The starting design was a 72-residue minibinder that laid its second helix across the target, a toxin-antitoxin system antitoxin subunit from Actinomycetes (possibly just one domain of it).

Target sequence: MSRDTPSRVRDALDAIEKCCNYSQLAKTDPRLTAMAEDAIERNLQVLGESLNHLPTEVTDQFPEVPWAQIRGFRNLLVHQYFIIDTSIIEDIVANHLPLLEDALRQVVQP

Starting design: MSEDEIIIAIIRARLPQLDARRRYVKGELERVPDPDSEEGRELSEEIRDIEDEQEALELVLPYVEKRLEERQ

Co-folded model of the target and the binder:
């Protein structure tokens, strides 16, 4: 438990930070939008993989977090990437990742 | 057919396929003598993967439907 869970949480937090940074970059510099979106998609895959390894003892403490929706987004990116576009990416970053980030920070800094 | 109409059709076809697969895998899990065995855990993980994909598709579908409606 000890080394795997904290490491997975740190990986997830790093991926969230990158998604937020690239989302902001895409909004401030339209020449970089395509590159920023590719980077966000990559980090959403890293995020979903990190969350797949979290034990239910952790995720059950934060039922307000849409764990299944976030994990499932990785499945969409791997198998059905043509569904994912700029608008959906921006919605995920803006509306779903902050709740997850708050919960993960509580896990590593109670 | 527009891109949004194609996306909606794909999602709407996929959701019942996932539901049928989920029911099938749940039936297989019920037949496993020890659900904590490797086989039982693998079936449970597949059920979770299916449910995760359903949740993500259910998130995406109304967004695409609203976008299509706005173009009309």
């Amino acid at each position: 438990m000890s080394r795997d869970t904290p490491s997975r949480v740190r990986d997830a937090l790093d991926a969230i930070e990158k998604c937020c940074n690239y989302s902001q970059l895409a909004k401030t510099d339209p020449r970089l939008t395509a590159m920023a979106e590719d980077a966000i998609e990559r980090n959403l895959q890293v995020l979903g993989e990190s969350l797949n390894h979290l034990p239910t003892e952790v995720t059950d403490q934060f039922p307000e977090v849409p764990w299944a929706q976030i994990r499932g987004f990785r499945n969409l990116l791997v198998h059905q990437y043509f569904i994912i576009d700029t608008s959906i990416i921006e919605d995920i970053v803006a509306n779903h990742l902050p709740l997850l980030e708050d919960a993960l920070r509580q896990v590593v800094q109670p | 057919m527009s891109e949004d109409e194609i996306i909606i059709a794909i999602i709407r076809a996929r959701l019942p396929q996932l539901d049928a697969r989920r029911r099938y895998v749940k039936g297989e899990l019920e037949r496993v003598p020890d659900p904590d065995s490797e086989e039982g855990r693998e079936l449970s993980e597949e059920i979770r993967d299916i449910e995760d994909e359903q949740e993500a598709l259910e998130l995406v579908l109304p967004y695409v439907e609203k976008r299509l409606e706005e173009r009309q």

Along that helix, the binder's A56, L57, L59, V60 and Y63 made a largely nonpolar stripe against target residues including G72, L76, I88 and H96. Salt bridges flanked the stripe, joining binder D52 to target R71 and binder R67 to target D85. From the first helix, I7 and I11 leaned on the target's I83.

All structures here, and all verdicts on whether binding rose, fell or held, were computed rather than measured. Each variant was built from and compared with the best design so far, called the working design.

## A56S

With A56S introduced, predicted binding became far looser. The binder's alanine had nestled against the target's G72 and L76, and the serine version could not be placed reliably on the target. A glycine lets a neighbouring helix come very close, so a hydroxyl here probably gave up water without finding a good partner.

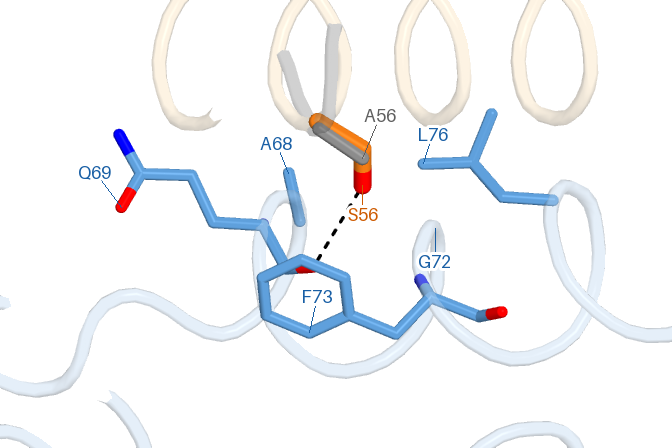
A56S near target G72, F73 and L76, with the old side chain in gray, the new one in orange and target residues in blue. Throughout, dashed lines are the polar contacts of just the one model drawn; the description keeps to bonds found in a majority of the models.

## D52L/Y63R

On this prediction, D52L/Y63R made binding much weaker. Binder D52 had paired with target R71, while Y63 had rested on target I88. The variant found no clear binding position. Leucine cannot form a salt bridge, a plausible cost, though the two replacements were judged together.

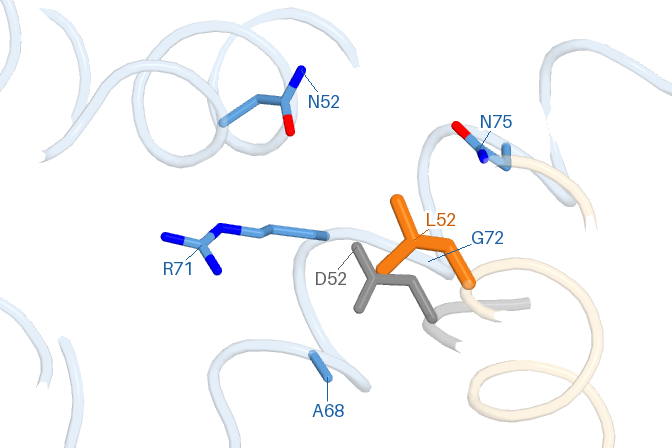
D52L beside the target's A68, R71 and G72.

## L59R/R67W

With L59R/R67W included, the binder was expected to fall far short of the working design. One replacement put a charge where leucine had touched target Q69 and H96, and the other removed the partner of target D85. Either could have hurt, and no dependable structure emerged to tell them apart.

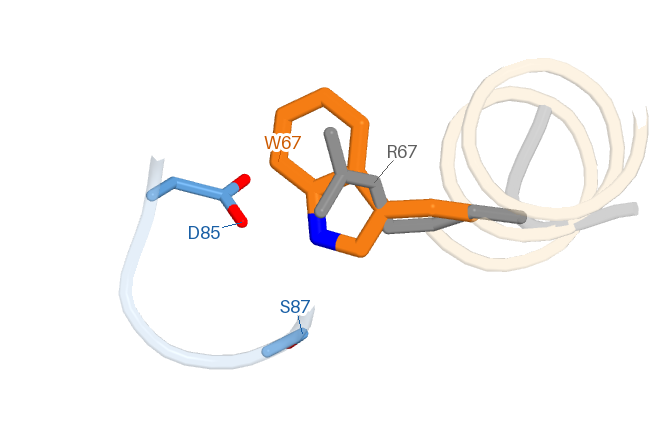
R67W, laid onto the earlier design's pose, near target D85 and S87.

## I10W/D52H

Variant I10W/D52H was predicted to lower affinity sharply. Binder I10 had made no lasting contact, and the variant's placement was uncertain. Histidine, usually uncharged, would be a poor substitute for aspartate opposite target R71, but the bulky tryptophan may also have interfered.

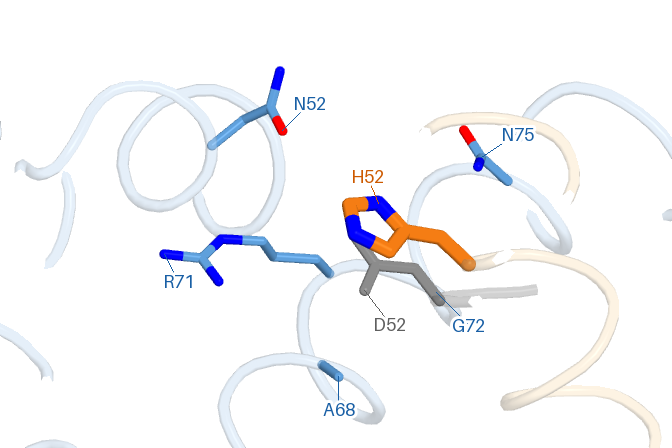
D52H with the target's A68, R71 and N75.

## R48A/R67V

Introduced into this binder, R48A/R67V was a large setback for modelled binding. Binder R48 had hydrogen-bonded to the backbone of target N52, and R67 had paired with target D85. Small nonpolar side chains can do neither. The variant lacked a settled position, so any relief from removing a positive charge near target R71 was apparently outweighed.

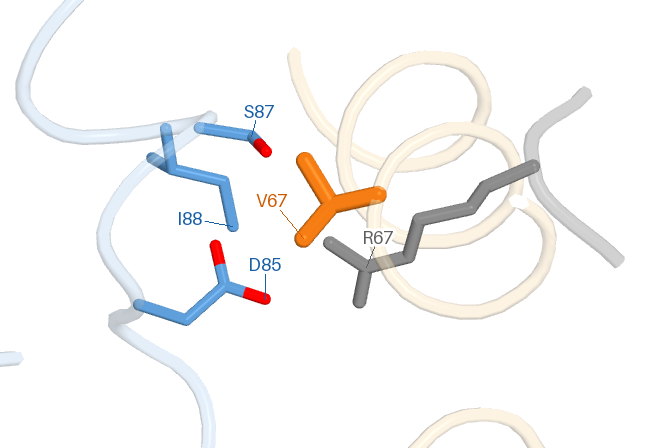
R67V, overlaid on the earlier design's pose, with target D85, S87 and I88.

## D49N

When D49N went in, computed binding loosened. Binder D49 had hydrogen-bonded to target N75 through its backbone, which asparagine could also do. With the variant's placement unresolved, the contacts did not explain the loss.

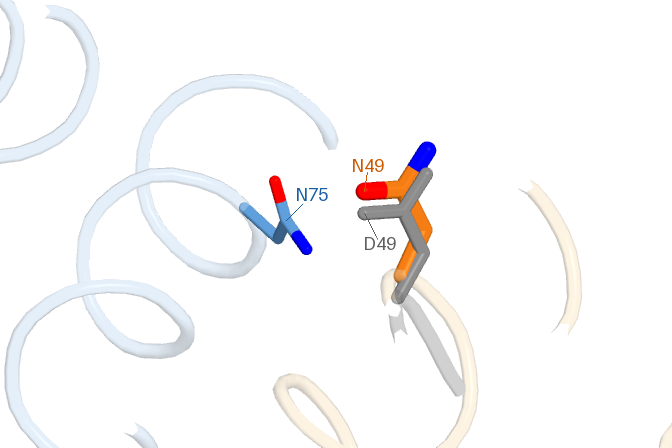
D49N next to the target's N75.

## I10M

By prediction, I10M left binding about the same. The longer, flexible methionine reached target F82, where isoleucine had made no consistent contact. Binder V60 and R67 also gained packing against target F73 and D85, but D49 lost its bond to target N75 and L59 left target H96. Gains and losses may have cancelled, and the replacement was not kept.

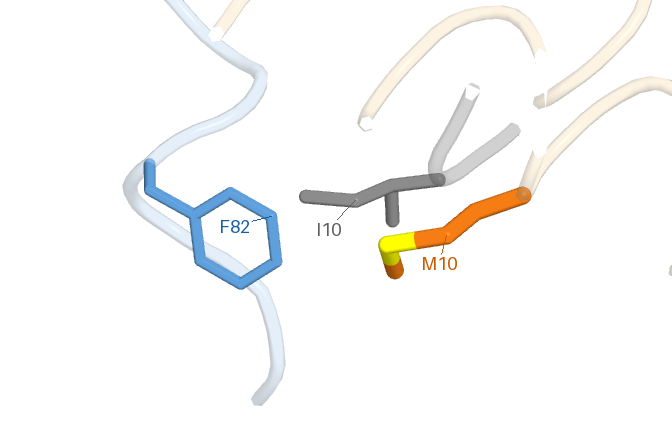
I10M beside the target's F82.

## D52M/Y63I

Carrying D52M/Y63I, the binder was expected to underperform the working design. Methionine removed the negative charge facing target R71, and isoleucine replaced the ring lying on target I88. No trustworthy arrangement emerged, but nonpolar bulk alone seemed insufficient at this pair of positions.

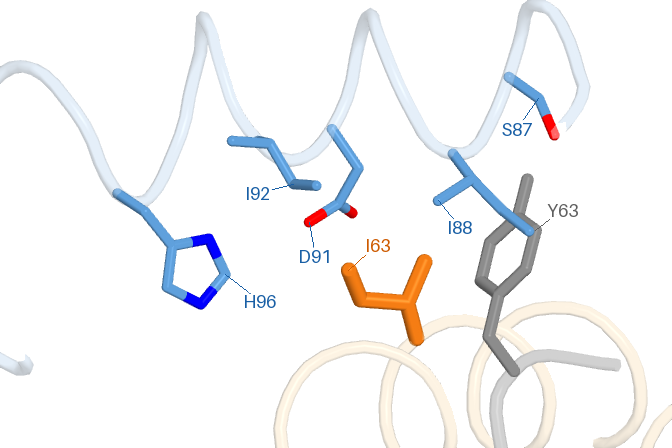
Y63I among the target's S87, I88 and D91.

## L59Y

Variant L59Y was predicted to enhance affinity greatly. Leucine had touched target Q69 and H96. Tyrosine kept H96, packed against target F73 and hydrogen-bonded to target D91. An aromatic ring with a polar tip probably suited a site that offers both rings and a carboxylate.

Elsewhere, binder E53 settled against target L76, while Y63 and R67 gained hydrogen bonds to target S87. This variant became the working design.

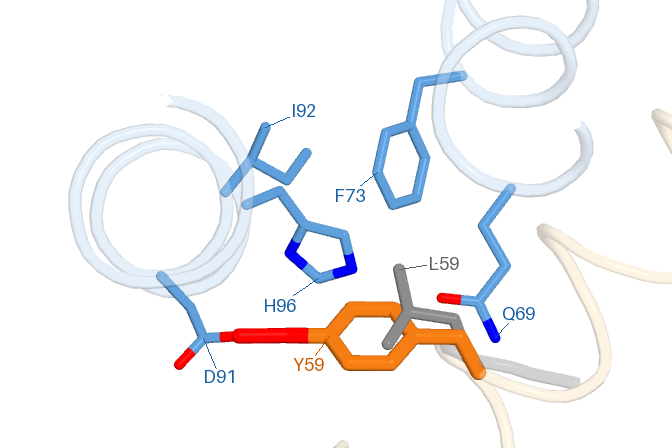
L59Y with the target's Q69, F73, D91 and H96.

## E3R/E55A

Added to this binder, E3R/E55A improved predicted binding. Binder E3 had lacked a regular partner, whereas arginine hydrogen-bonded to the backbone of target F82. Alanine at 55 preserved glutamate's packing against target A68 and Q69, perhaps with less cost for shedding water. Neither replacement could be credited alone, and both were carried forward.

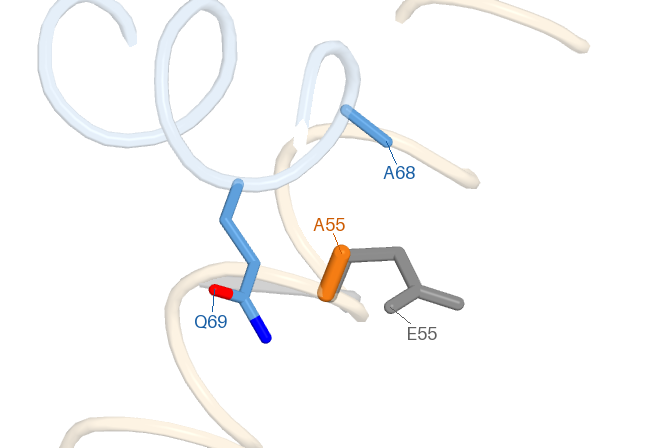
E55A facing the target's A68 and Q69.

## Y63R

With Y63R introduced, modelled binding held steady. Arginine gave up tyrosine's hydrogen bonding to target S87, but stayed against target I88 and formed a salt bridge with target D91. Binder Y59 also picked up target Q69. It looked like an even trade, and the working design kept Y63.

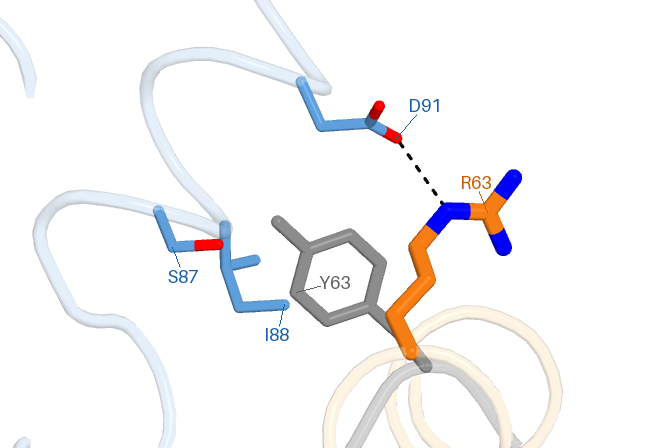
Y63R near the target's S87, I88 and D91.

## D52N/Y59M

On this prediction, D52N/Y59M weakened binding. The binder's new asparagine still touched target R71, but without a salt bridge. Methionine lay against target Q69, F73 and H96, but lacked tyrosine's bond to target D91. Binder D49 also lost its backbone bond to target N75. Since the packing survived, the missing polar interactions were the likelier cause.

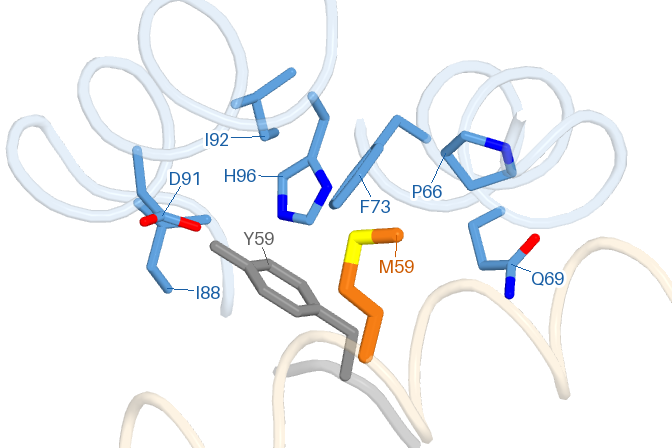
Y59M among the target's Q69, F73, D91 and H96.

## A55L/Y59F

As long as it carried A55L/Y59F, the binder was predicted to trail the working design by a wide margin. Leucine, despite its size, only grazed target A68 and Q69, where alanine had sat closely. Phenylalanine retained target F73 and H96 but had no hydroxyl for target D91. The lost bond, a poor fit at 55, or both could have been responsible.

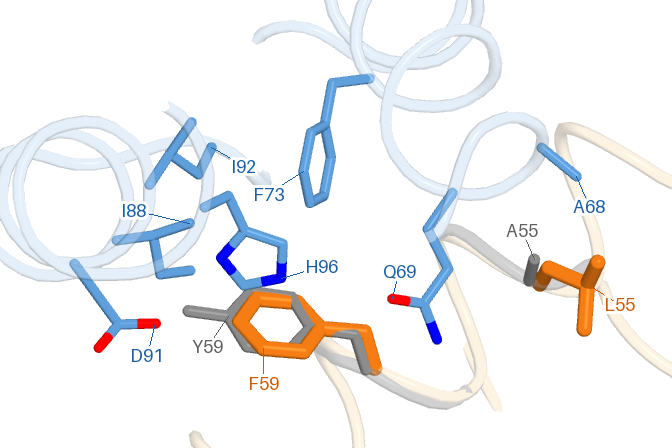
A55L and Y59F with the target's A68, Q69, F73, D91 and H96.

## Q17E

Variant Q17E was computed to preserve affinity. This first-helix position had no persistent target contact as either glutamine or glutamate, which probably explained why the added charge mattered so little. The replacement was not adopted.

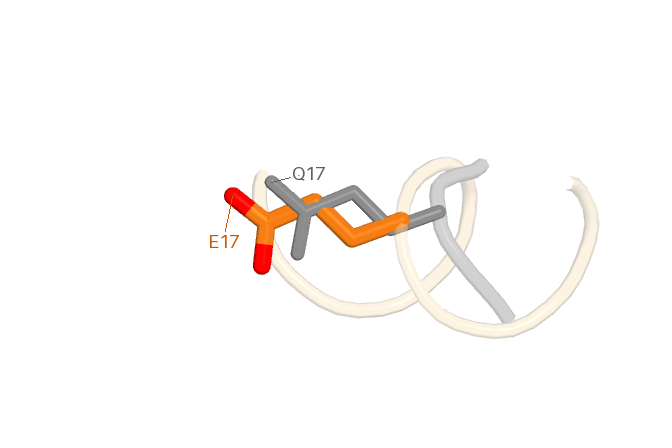
Q17E, with no target residue close enough to be drawn.

## I11V

In this binder, I11V was neutral for predicted binding. Valine is one carbon smaller than isoleucine, yet it still rested on target I83. The contact apparently tolerated a little trimming, and the working design stayed as it was.

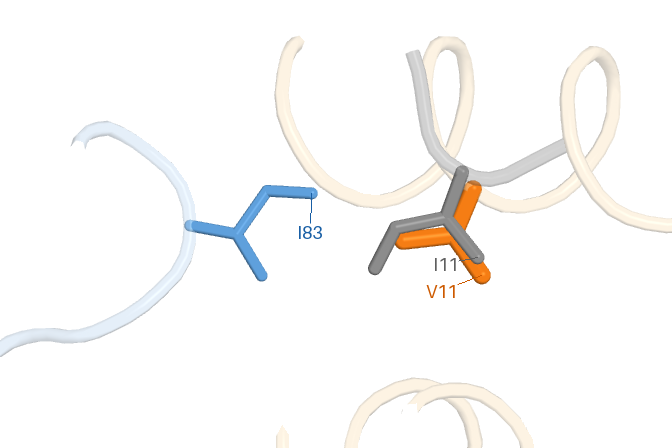
I11V beside the target's I83.

## E42R/Y63R

When E42R/Y63R went in, expected binding stayed about level. Binder position 42 did not engage the target consistently with either charge. R63 again exchanged hydrogen bonding to target S87 for a salt bridge with target D91, while remaining on target I88. Neither replacement was kept.

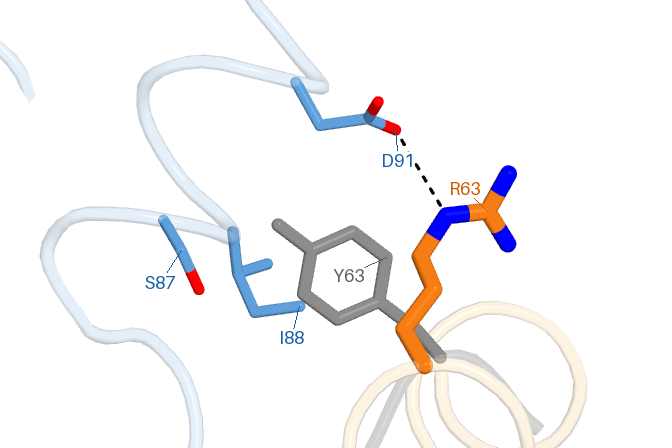
Y63R in this variant, with target S87, I88 and D91.

## I10Y

By prediction, I10Y made no real difference to binding. In the working design, binder I10 now touched target F82. Tyrosine extended that packing to target Q80 and I83 and hydrogen-bonded to Q80. Binder R3 also gained a salt bridge with target D85, and E53 a hydrogen bond to target Q80. The contacts did not reveal why this brought no benefit, and I10 stayed.

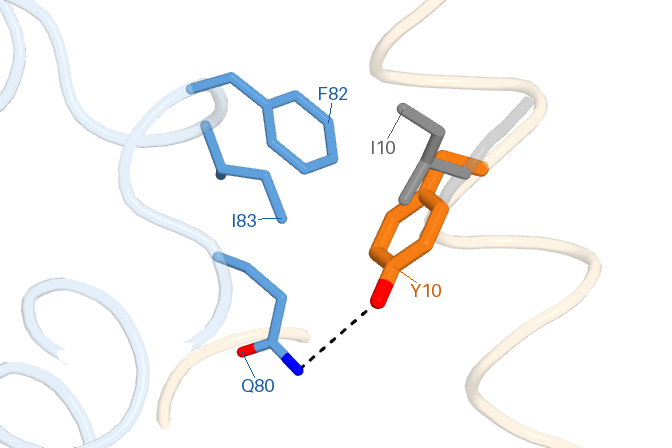
I10Y with the target's Q80, F82 and I83.

## R48Q/R67Y

With R48Q/R67Y included, the binder was expected to do far worse than the working design. Glutamine scarcely reached target N52 and R71, which R48 had contacted. Y67 hydrogen-bonded to target D91 and the backbone of target S87, but the salt bridge to target D85 was gone. Neighbouring binder Y63 also lost its hold on target S87 and I88, suggesting that the new ring competed with it for space.

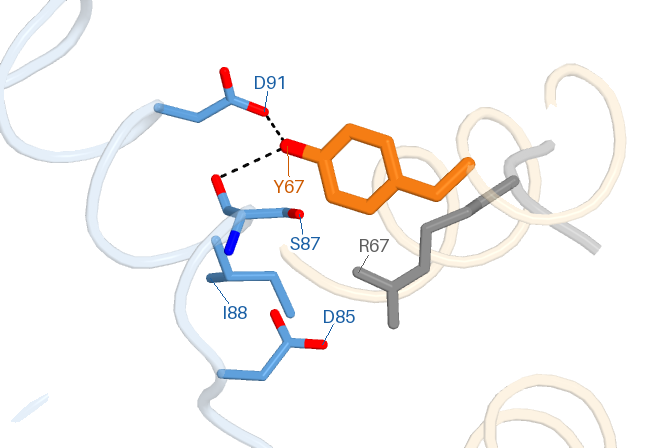
R67Y near the target's D85, S87, I88 and D91.

## Y59R/Y63G

Variant Y59R/Y63G was predicted to reduce affinity severely. Binder R59 formed a salt bridge with target D91 and a hydrogen bond to target H96, but lost tyrosine's contact with target F73. Glycine surrendered Y63's contacts with target S87, I88 and D91, and may have loosened the helix too. The new polar links evidently did not make up for losing both rings.

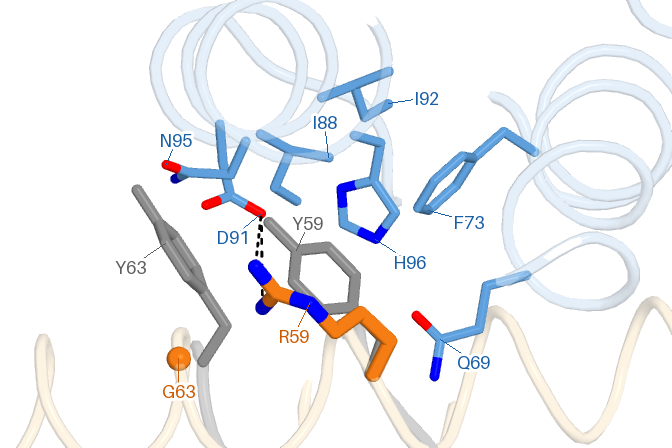
Y59R and Y63G with the target's F73, I88, D91 and H96.

## The final design

The best design overall was E3R/E55A/L59Y, predicted to bind far better than the start.

Final sequence: MSRDEIIIAIIRARLPQLDARRRYVKGELERVPDPDSEEGRELSEEIRDIEDEQAALEYVLPYVEKRLEERQ

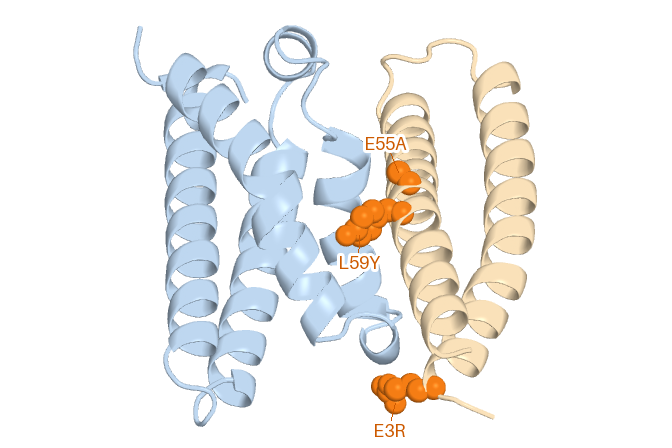
The whole final complex, with the target in pale blue, the binder in pale orange and the side chains that differ from the start as orange spheres.

## What this target wants

The predictions favored a helix with small side chains where it passed closest to the target. That meant alanine at binder position 56, against target G72, F73 and L76, with alanine also fitting at 55. The clearest gain came from tyrosine at 59, packed against target F73 and H96 and bonded to target D91. Binder position 63 accepted tyrosine or arginine, both long enough to cover target I88 and reach a polar partner.

Around this core, the favored binder kept D52 opposite target R71, R67 opposite target D85, and R48 within reach of the backbone of target N52. Every variant that replaced one of these fared worse, though always with a second replacement present. Aspartate was also preferred to asparagine at binder position 49. The first helix was more forgiving, accepting alternative hydrophobic or aromatic side chains at 10 and 11 against target F82 and I83, while R3 reached the target's backbone.

The predictions argued against putting even a small hydroxyl at 56, giving up the flanking salt bridges, or removing both tyrosines at once. Extra contacts around the first helix did not by themselves promise tighter predicted binding.